Side-chain substitutions in a minibinder against an Oceanospirillaceae protein

The surface that this binder covers is rich in tyrosines and acidic side chains, drawn from loops, strands and a short helix near the end of the target chain. It belongs to a carboxypeptidase regulatory-like domain-containing protein from Oceanospirillaceae, and the binder is a helical protein of 65 residues. Every structure and outcome here is computed, and none rests on a binding measurement.

Target sequence: MIKATTFGVVTALALLSGKALAHYPTLDCYQETGKLHCVAGFSDGSPAYDETVEVRSYYDDVLHSITTDANGEFQIPMPEGEFYVIFDPGHESPAEFDYAEL

Starting binder: NELLQEERELEQILAEVQQELQEVEQSGEDAEPVRKEVQRTERQLEATRLKIIKQFLEQNFGIFQ

A model of the two together, with the target as the first chain:
Amino acid sequence: MIKATTFGVVTALALLSGKALAHYPTLDCYQETGKLHCVAGFSDGSPAYDETVEVRSYYDDVLHSITTDANGEFQIPMPEGEFYVIFDPGHESPAEFDYAEL
Amino acid sequence: NELLQEERELEQILAEVQQELQEVEQSGEDAEPVRKEVQRTERQLEATRLKIIKQFLEQNFGIFQ
Repeated sequence: MIKATTFGVVTALALLSGKALAHYPTLDCYQETGKLHCVAGFSDGSPAYDETVEVRSYYDDVLHSITTDANGEFQIPMPEGEFYVIFDPGHESPAEFDYAEL
Repeated sequence: NELLQEERELEQILAEVQQELQEVEQSGEDAEPVRKEVQRTERQLEATRLKIIKQFLEQNFGIFQ
């Protein structure tokens, strides 16, 4: 029989995970035929509708500033070189996606 | 390939720029250009590490993007 301590630890971790990570920004990008396609959202599955997402150089220059559509999506021509995409809604840790993840 | 060598070179560069940052901060000079260089080098190192992982997975499991 599994001890109550073991069940208590697992339950506590699940509660902390649900509380601490219940709502955080998400950002997933992929390439399609010369374009960068990104989907911004939140951990609960809702889209990041009408939000600002930035594409930045490794020197933190803002290369593009895009407002997401109703599905949390945008697409642009594939940037050249080293870049990252950042979605920062303001009160949570931002989501980032690096070009090397493609 | 040369990704492992690039990783080692970037690690050395990062250590050097981090030391320069400490020296500039102690001198009271504007550290922002050096801080930006540290950030850039950190991103380059992480990107190189991701490429190494992807190369390993492709070579050993035949799966990736």

The binder meets the target with its second helix. At one end, its Lys36 forms a salt bridge with target Asp60, and its Arg40 lies against target Tyr58 and Tyr59. In the middle, binder Arg43 and Gln44 share target Tyr58 and reach target Glu96 and Glu82, respectively. Farther along, binder Leu50, Lys51 and Lys54 meet the target helix formed by Tyr99, Ala100 and Glu101.

All substitutions are in the binder. Each variant is made from the best design so far, called the parent, and is compared with it. The parent changes only when a variant surpasses it.

Variant 1. Problem: What does Ala47→Leu do in the middle of helix 2? Solution: The variant is inferior by the score. Alanine only grazes target Tyr58, Asp98, Tyr99 and Ala100, and with leucine the binder has no reliable predicted placement. A light contact can look like room to grow, but this space may suit little more than a methyl group.

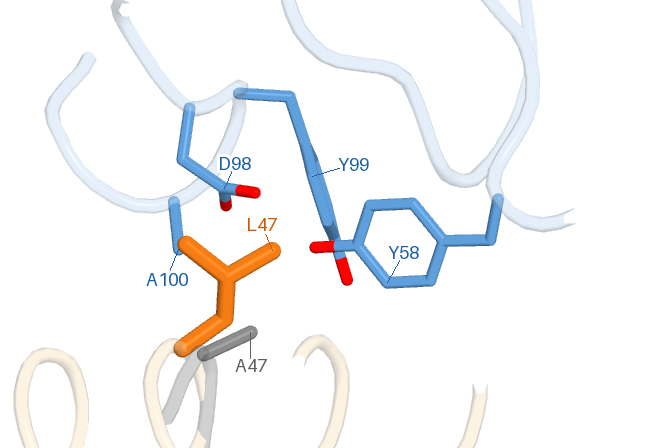
Ala47→Leu is overlaid on the parent's pose, with the old side chain gray, the new one orange, and target Tyr58, Asp98, Tyr99 and Ala100 blue. These views use one predicted model apiece and draw its polar contacts as dashes; a bond that most other predictions lack is treated as absent in the text.

Variant 2. Problem: How does Arg40→Tyr, earlier in the same helix, fare? Solution: By the score, it is inferior. Arginine rests against target Tyr58 and Tyr59 and hydrogen-bonds to Tyr59, whereas the tyrosine variant yields no dependable complex. This parent may be unable to spare a positive charge facing such an acidic surface.

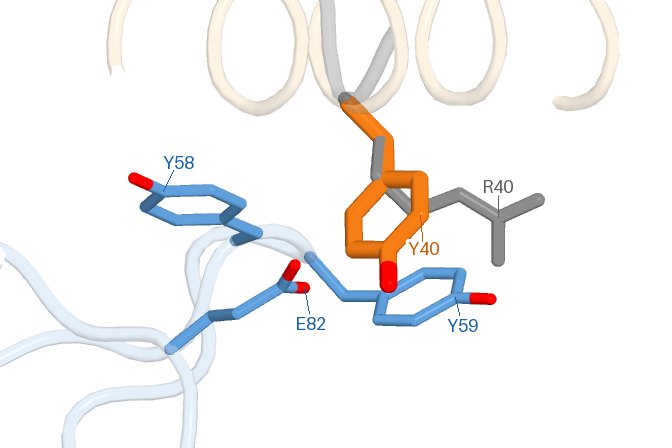
Arg40→Tyr is placed on the parent's pose beside target Tyr58, Tyr59 and Glu82.

Variant 3. Problem: What follows from Arg43→Asn + Gln44→Glu, at neighboring positions in helix 2? Solution: The pair is inferior by the score. In the parent, Arg43 lies against target Tyr58 and Tyr84 and forms a salt bridge with Glu96, while Gln44 touches target Tyr58 and hydrogen-bonds to Glu82. The variant's placement is uncertain. Removing a cation and adding an anion near these acids could both be costly, but their effects cannot be separated here.

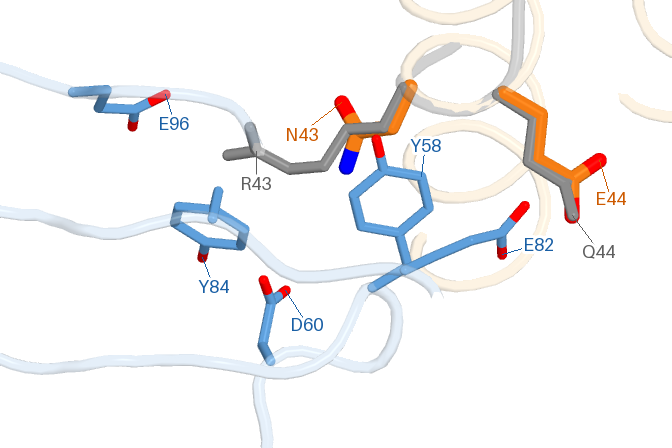
Arg43→Asn + Gln44→Glu is overlaid on the parent's pose among target Tyr58, Asp60, Glu82, Tyr84 and Glu96.

Variant 4. Problem: What happens when Gln44→Asn keeps the amide but shortens the side chain? Solution: The score rates it inferior to the parent. Glutamine reaches both target Tyr58 and Glu82, and no trustworthy arrangement emerges with asparagine. One methylene shorter, it may be unable to lie against the ring and supply the hydrogen bond at once.

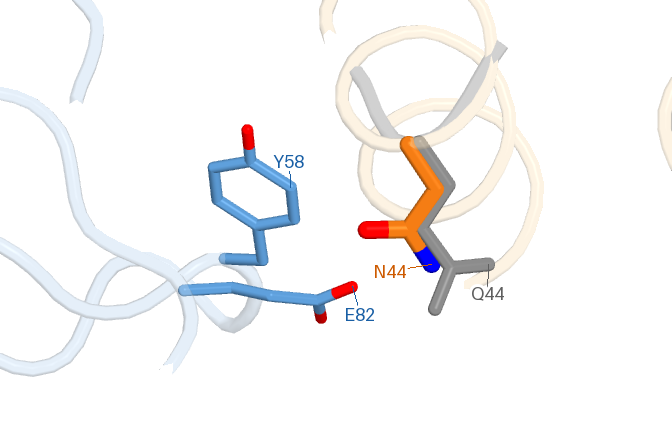
Gln44→Asn appears on the parent's pose with target Tyr58 and Glu82.

Variant 5. Problem: How does the design respond to Lys36→Gln, early in helix 2? Solution: It comes out inferior by the score. Lysine pairs with Asp60 in a target loop, and the glutamine variant cannot be positioned with confidence. A neutral amide cannot form a salt bridge, so the lost charge pairing is a plausible cause in this parent.

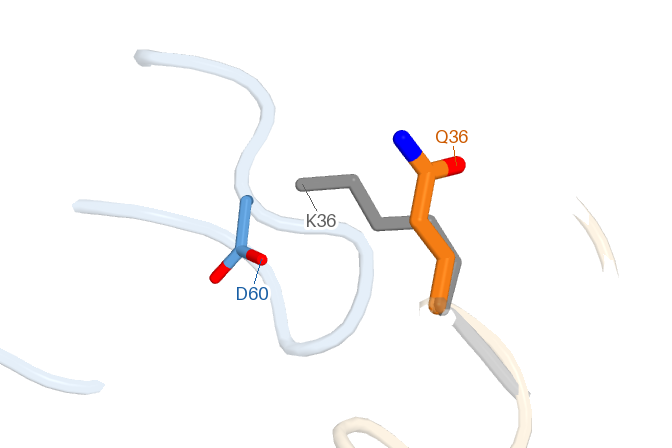
Lys36→Gln is set on the parent's pose near target Asp60.

Variant 6. Problem: What is the effect of Arg43→Met, which puts a long nonpolar side chain in helix 2? Solution: Methionine is inferior by the score. It could in principle lie against target Tyr58 and Tyr84 as arginine does, but it cannot replace the salt bridge to target Glu96. No convincing complex is predicted, which suggests that nonpolar contact alone is insufficient here.

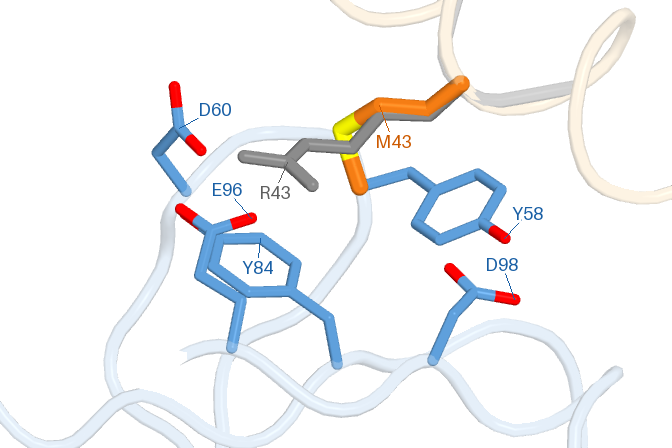
Arg43→Met is overlaid on the parent's pose with target Tyr58, Asp60, Tyr84, Glu96 and Asp98.

Variant 7. Problem: Where does Lys54→Tyr, late in helix 2, leave the design? Solution: The result is inferior by the score. Lysine donates a hydrogen bond to the backbone of target Ala100, while tyrosine's contacts remain uncertain because the binder has no reliable position. Backbone carbonyls near the end of a helix often welcome a flexible cation, a role that a rigid, neutral ring probably fills poorly.

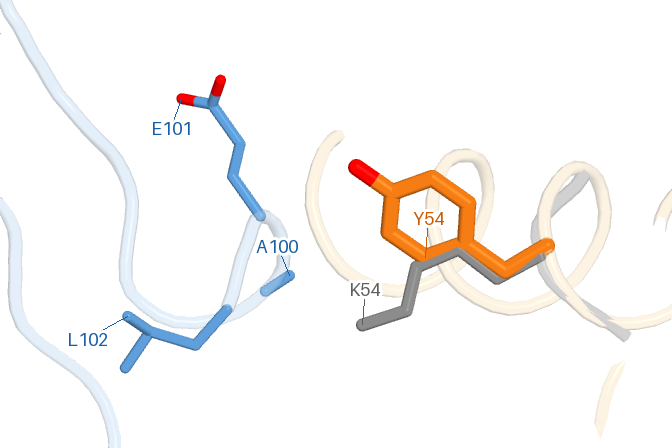
Lys54→Tyr is drawn on the parent's pose beside target Ala100, Glu101 and Leu102.

Variant 8. Problem: What comes of Gln39→Arg in helix 2? Solution: This variant is far superior by the score and becomes the parent. Glutamine scarcely reaches target Asp60, whereas the longer, positively charged arginine forms a salt bridge with it. Elsewhere, binder Lys36 gives up its own bridge to Asp60, and binder Gln44 settles against target Glu82. Position 39 seems a better place from which to engage the loop's acid.

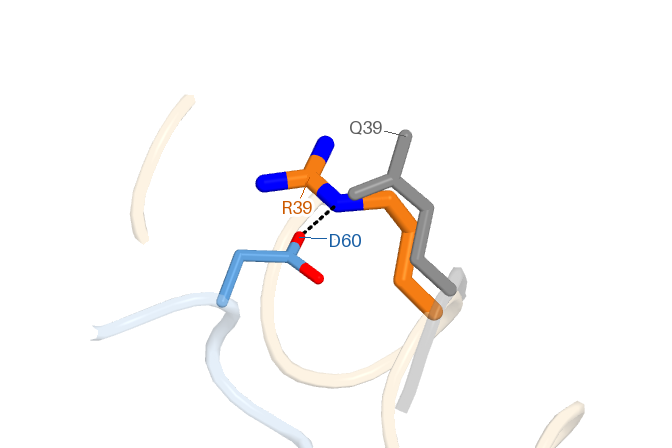
Gln39→Arg is shown with target Asp60.

Variant 9. Problem: With Arg39 in place, what does Arg40→Tyr do? Solution: It is about level with the parent by the score and is not kept. Tyrosine preserves the contact with target Tyr58 and Tyr59 and trades a hydrogen bond to Tyr59 for one to target Glu82, while binder Gln44 stops resting against Glu82. The contrast with variant 2 suggests that Arg39 makes the charge at position 40 easier to spare.

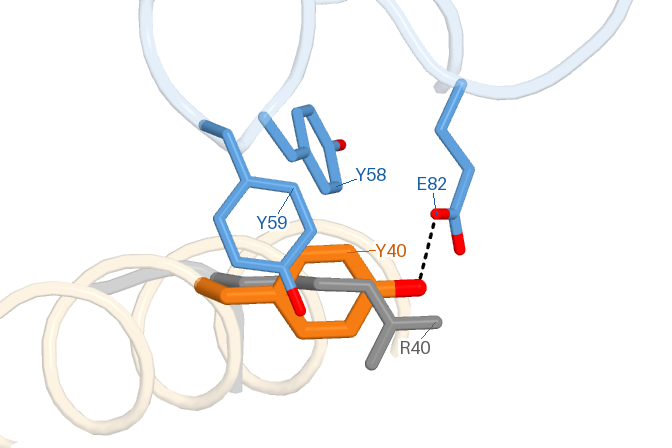
Arg40→Tyr is shown beside target Tyr58, Tyr59 and Glu82.

Variant 10. Problem: How does Leu50→Ile, an exchange of isomers in helix 2, compare? Solution: Isoleucine is superior by the score and is carried forward. Both side chains sit against Ala100 and Glu101 in the target's short helix, so the contacts do not explain the gain. Branching closer to the backbone may give a better fit to the same patch.

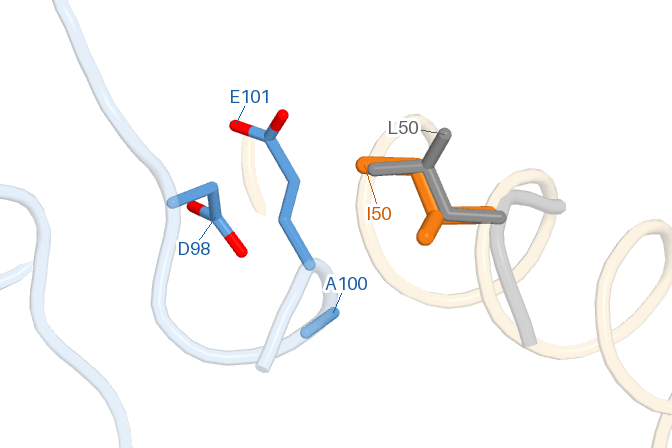
Leu50→Ile appears with target Asp98, Ala100 and Glu101.

Variant 11. Problem: How does Arg40→Tyr fare in a parent carrying both Arg39 and Ile50? Solution: The score is essentially unchanged, and arginine stays. Tyrosine again lies against target Tyr58 and Tyr59, this time with nothing replacing the hydrogen bond to Tyr59. That bond therefore appears to contribute little in this parent.

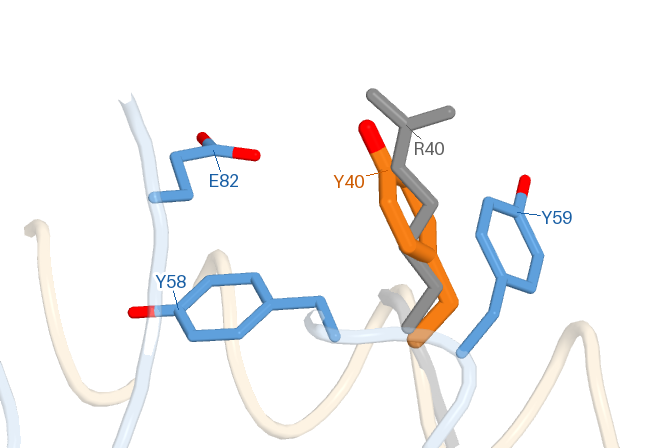
Target Tyr58, Tyr59 and Glu82 are drawn around Arg40→Tyr.

Variant 12. Problem: What results from Ala47→Glu, midway along helix 2? Solution: The variant is far inferior by the score. Alanine's light contact with target Tyr58, Asp98, Tyr99 and Ala100 gives way to a complex too uncertain to interpret. Crowding would account for both this result and the one with leucine, and repulsion from target Asp98 may add to the cost.

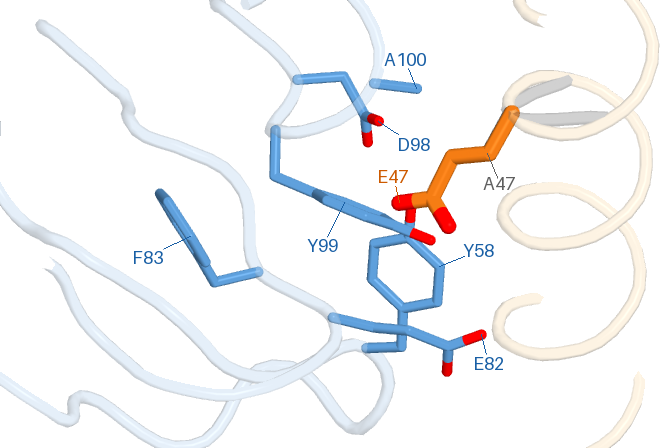
Ala47→Glu is overlaid on the parent's pose among target Tyr58, Glu82, Phe83, Asp98, Tyr99 and Ala100.

Variant 13. Problem: What happens when Gln44→Met + Ala47→Trp makes the middle of helix 2 more hydrophobic? Solution: By the score, the combination is far inferior, and it has no credible placement. Methionine cannot donate glutamine's hydrogen bond to target Glu82, and tryptophan puts a large ring where alanine just brushes target Tyr58, Asp98 and the short helix. Either substitution, or both, could be responsible.

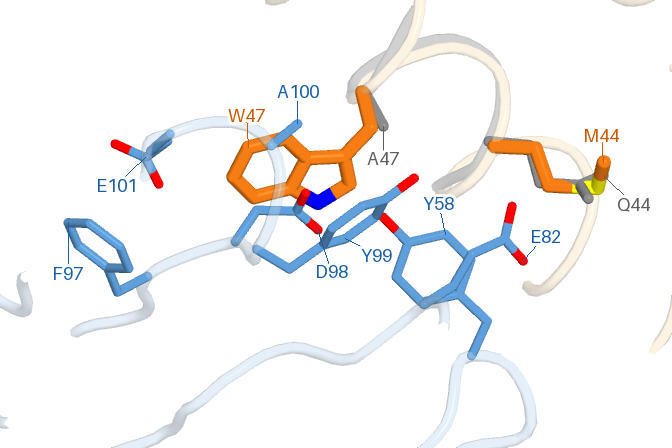
Gln44→Met + Ala47→Trp is set on the parent's pose near target residues including Tyr58, Glu82, Asp98, Tyr99 and Ala100.

Variant 14. Problem: What is the effect of Ser27→Asn in helix 1? Solution: Variant and parent are about equal by the score, so serine remains. Neither side chain makes a lasting contact with the target. An exchange between small polar residues away from the interface probably leaves the contacting helix undisturbed.

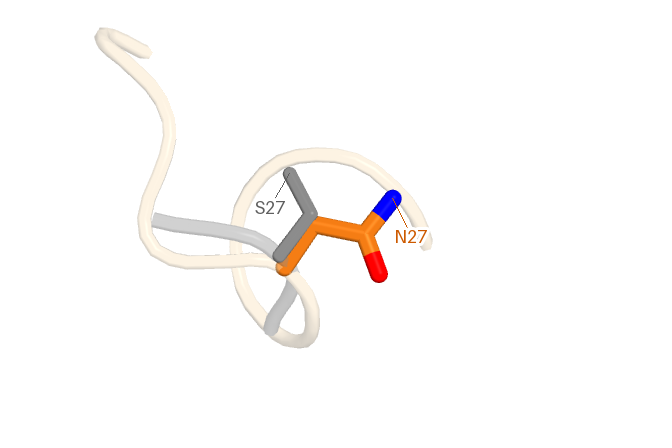
Ser27→Asn is shown with no target residue close enough to draw.

Variant 15. Problem: How does Lys36→Phe, an aromatic substitution early in helix 2, turn out? Solution: It is far inferior by the score. Lysine in this parent only skims target Tyr59, yet with phenylalanine the binder cannot be placed reliably. So faint a contact does not explain so large a loss. Since glutamine is also unfavorable here, the positive charge may help near the acidic target even without a steady salt bridge.

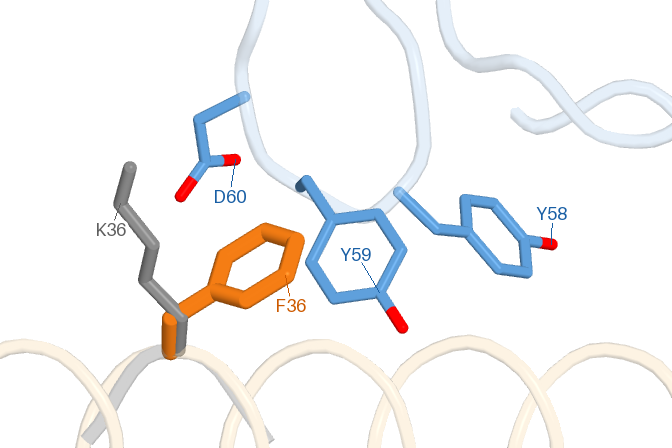
Lys36→Phe appears on the parent's pose with target Tyr58, Tyr59 and Asp60.

Variant 16. Problem: What does Glu37→Ile + Ala47→Arg do to the design? Solution: The score marks this helix 2 pair as far inferior. Binder Glu37 leans on target Tyr59 and makes a hydrogen bond to it that an isoleucine side chain cannot form. Arginine is much larger than the alanine beside target Asp98, and no dependable complex emerges. Crowding would fit the other results at position 47, although the change at 37 may also matter.

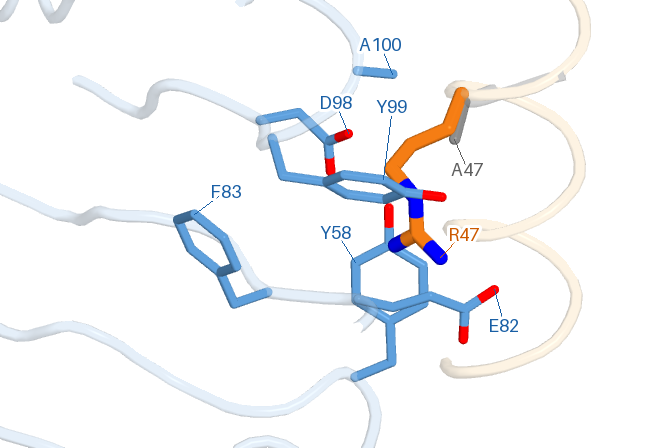
Ala47→Arg is overlaid on the parent's pose with target Tyr58, Glu82, Phe83, Asp98, Tyr99 and Ala100.

Variant 17. Problem: What follows from Arg40→Lys + Glu46→Arg, both in helix 2? Solution: The pair is superior by the score, and both substitutions enter the parent. Lysine stays against target Tyr58 and Tyr59 but lacks arginine's hydrogen bond to Tyr59. Position 46 has no persistent target contact before or after, so direct contacts leave the gain unexplained. A more positive helix may complement the acidic surface better, but neither substitution can take the credit alone.

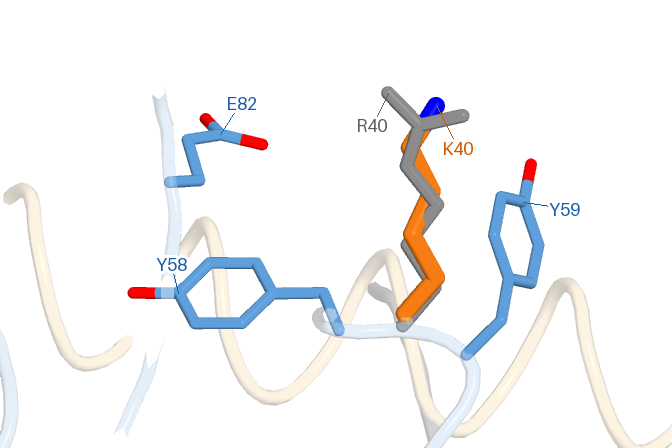
Arg40→Lys is shown beside target Tyr58, Tyr59 and Glu82.

Variant 18. Problem: How does Arg43→Gln + Ala47→Glu, on successive turns of helix 2, compare? Solution: It is far inferior to the parent by the score. Binder Arg43 now forms salt bridges with target Asp60 and Glu96 while lying against Tyr58 and Tyr84, and neutral glutamine cannot keep those bridges. Glutamate adds bulk and negative charge where alanine grazes target Asp98. The variant's position is unresolved, and because Ala47→Glu is very costly alone in variant 12, glutamine's share is unknown.

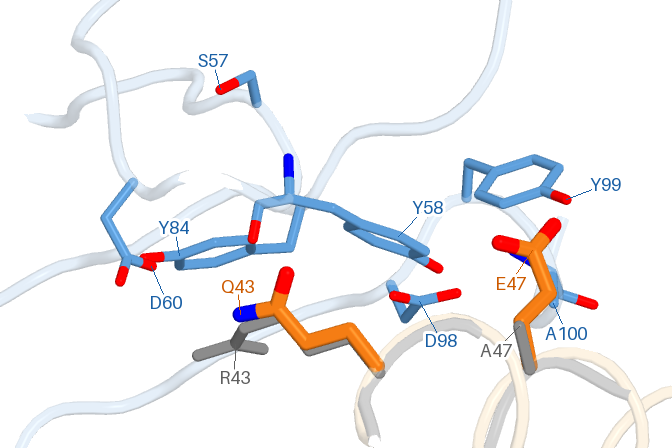
Arg43→Gln + Ala47→Glu is placed on the parent's pose near target residues including Tyr58, Asp60, Tyr84 and Asp98.

Variant 19. Problem: What does Lys54→Tyr do in the present parent? Solution: The variant is far inferior by the score. Lysine hydrogen-bonds to the backbone of target Ala100 and Leu102, whereas tyrosine finds no stable contact. The binder shifts, and its Lys51 no longer rests against target Tyr99 and Ala100. Together with variant 7, this suggests that Lys54 holds this end of the helix in position.

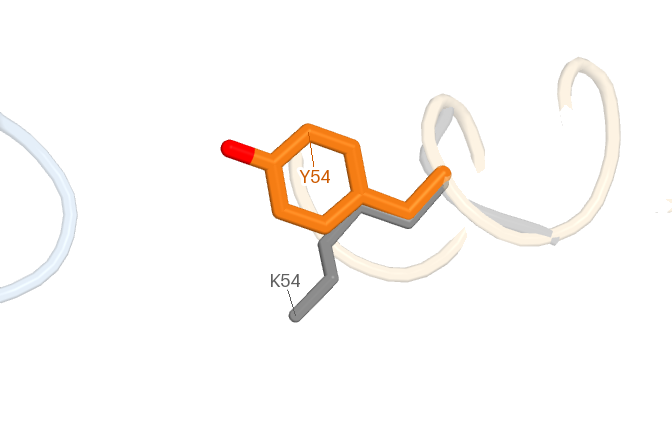
Lys54→Tyr is shown with the parent laid onto the variant's pose and no target residue near enough to draw.

The best design overall is variant 17, which carries Gln39→Arg + Arg40→Lys + Glu46→Arg + Leu50→Ile. It is far superior to the starting binder by the score, and its interface is predicted with confidence.

Final binder: NELLQEERELEQILAEVQQELQEVEQSGEDAEPVRKEVRKTERQLRATRIKIIKQFLEQNFGIFQ

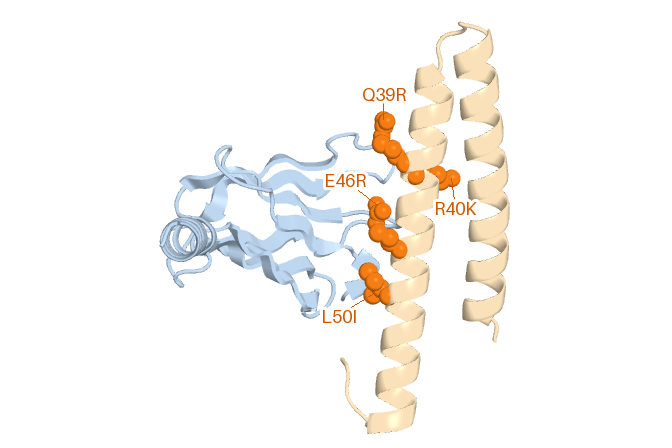
The whole final complex is shown with the target pale blue, the binder pale orange, and the side chains that differ from the start as orange spheres.

For this target, the predictions favor a helix with long, positively charged side chains that can lie along tyrosine rings and reach nearby acids. Binder Arg39 pairs with target Asp60, and binder Arg43 joins salt bridges to Asp60 and Glu96 with contact against Tyr58 and Tyr84. Binder Lys36, Glu37 and Lys40 gather around target Tyr59. Position 40 accepts arginine, lysine (tried only together with Arg46) or, once Arg39 is present, tyrosine. Position 44 favors glutamine, which is long enough to touch target Tyr58 and hydrogen-bond to Glu82.

At the target's short helix, the predictions favor a small alanine at binder position 47 and isoleucine over leucine at 50. Binder Lys51, never varied, lies against target Tyr99 and Ala100 and hydrogen-bonds to Tyr99, while binder Lys54 donates hydrogen bonds to the target backbone. The changes to avoid, on these predictions, are enlarging residue 47, shortening residue 44, and replacing the cations at 36, 43 or 54 with neutral side chains.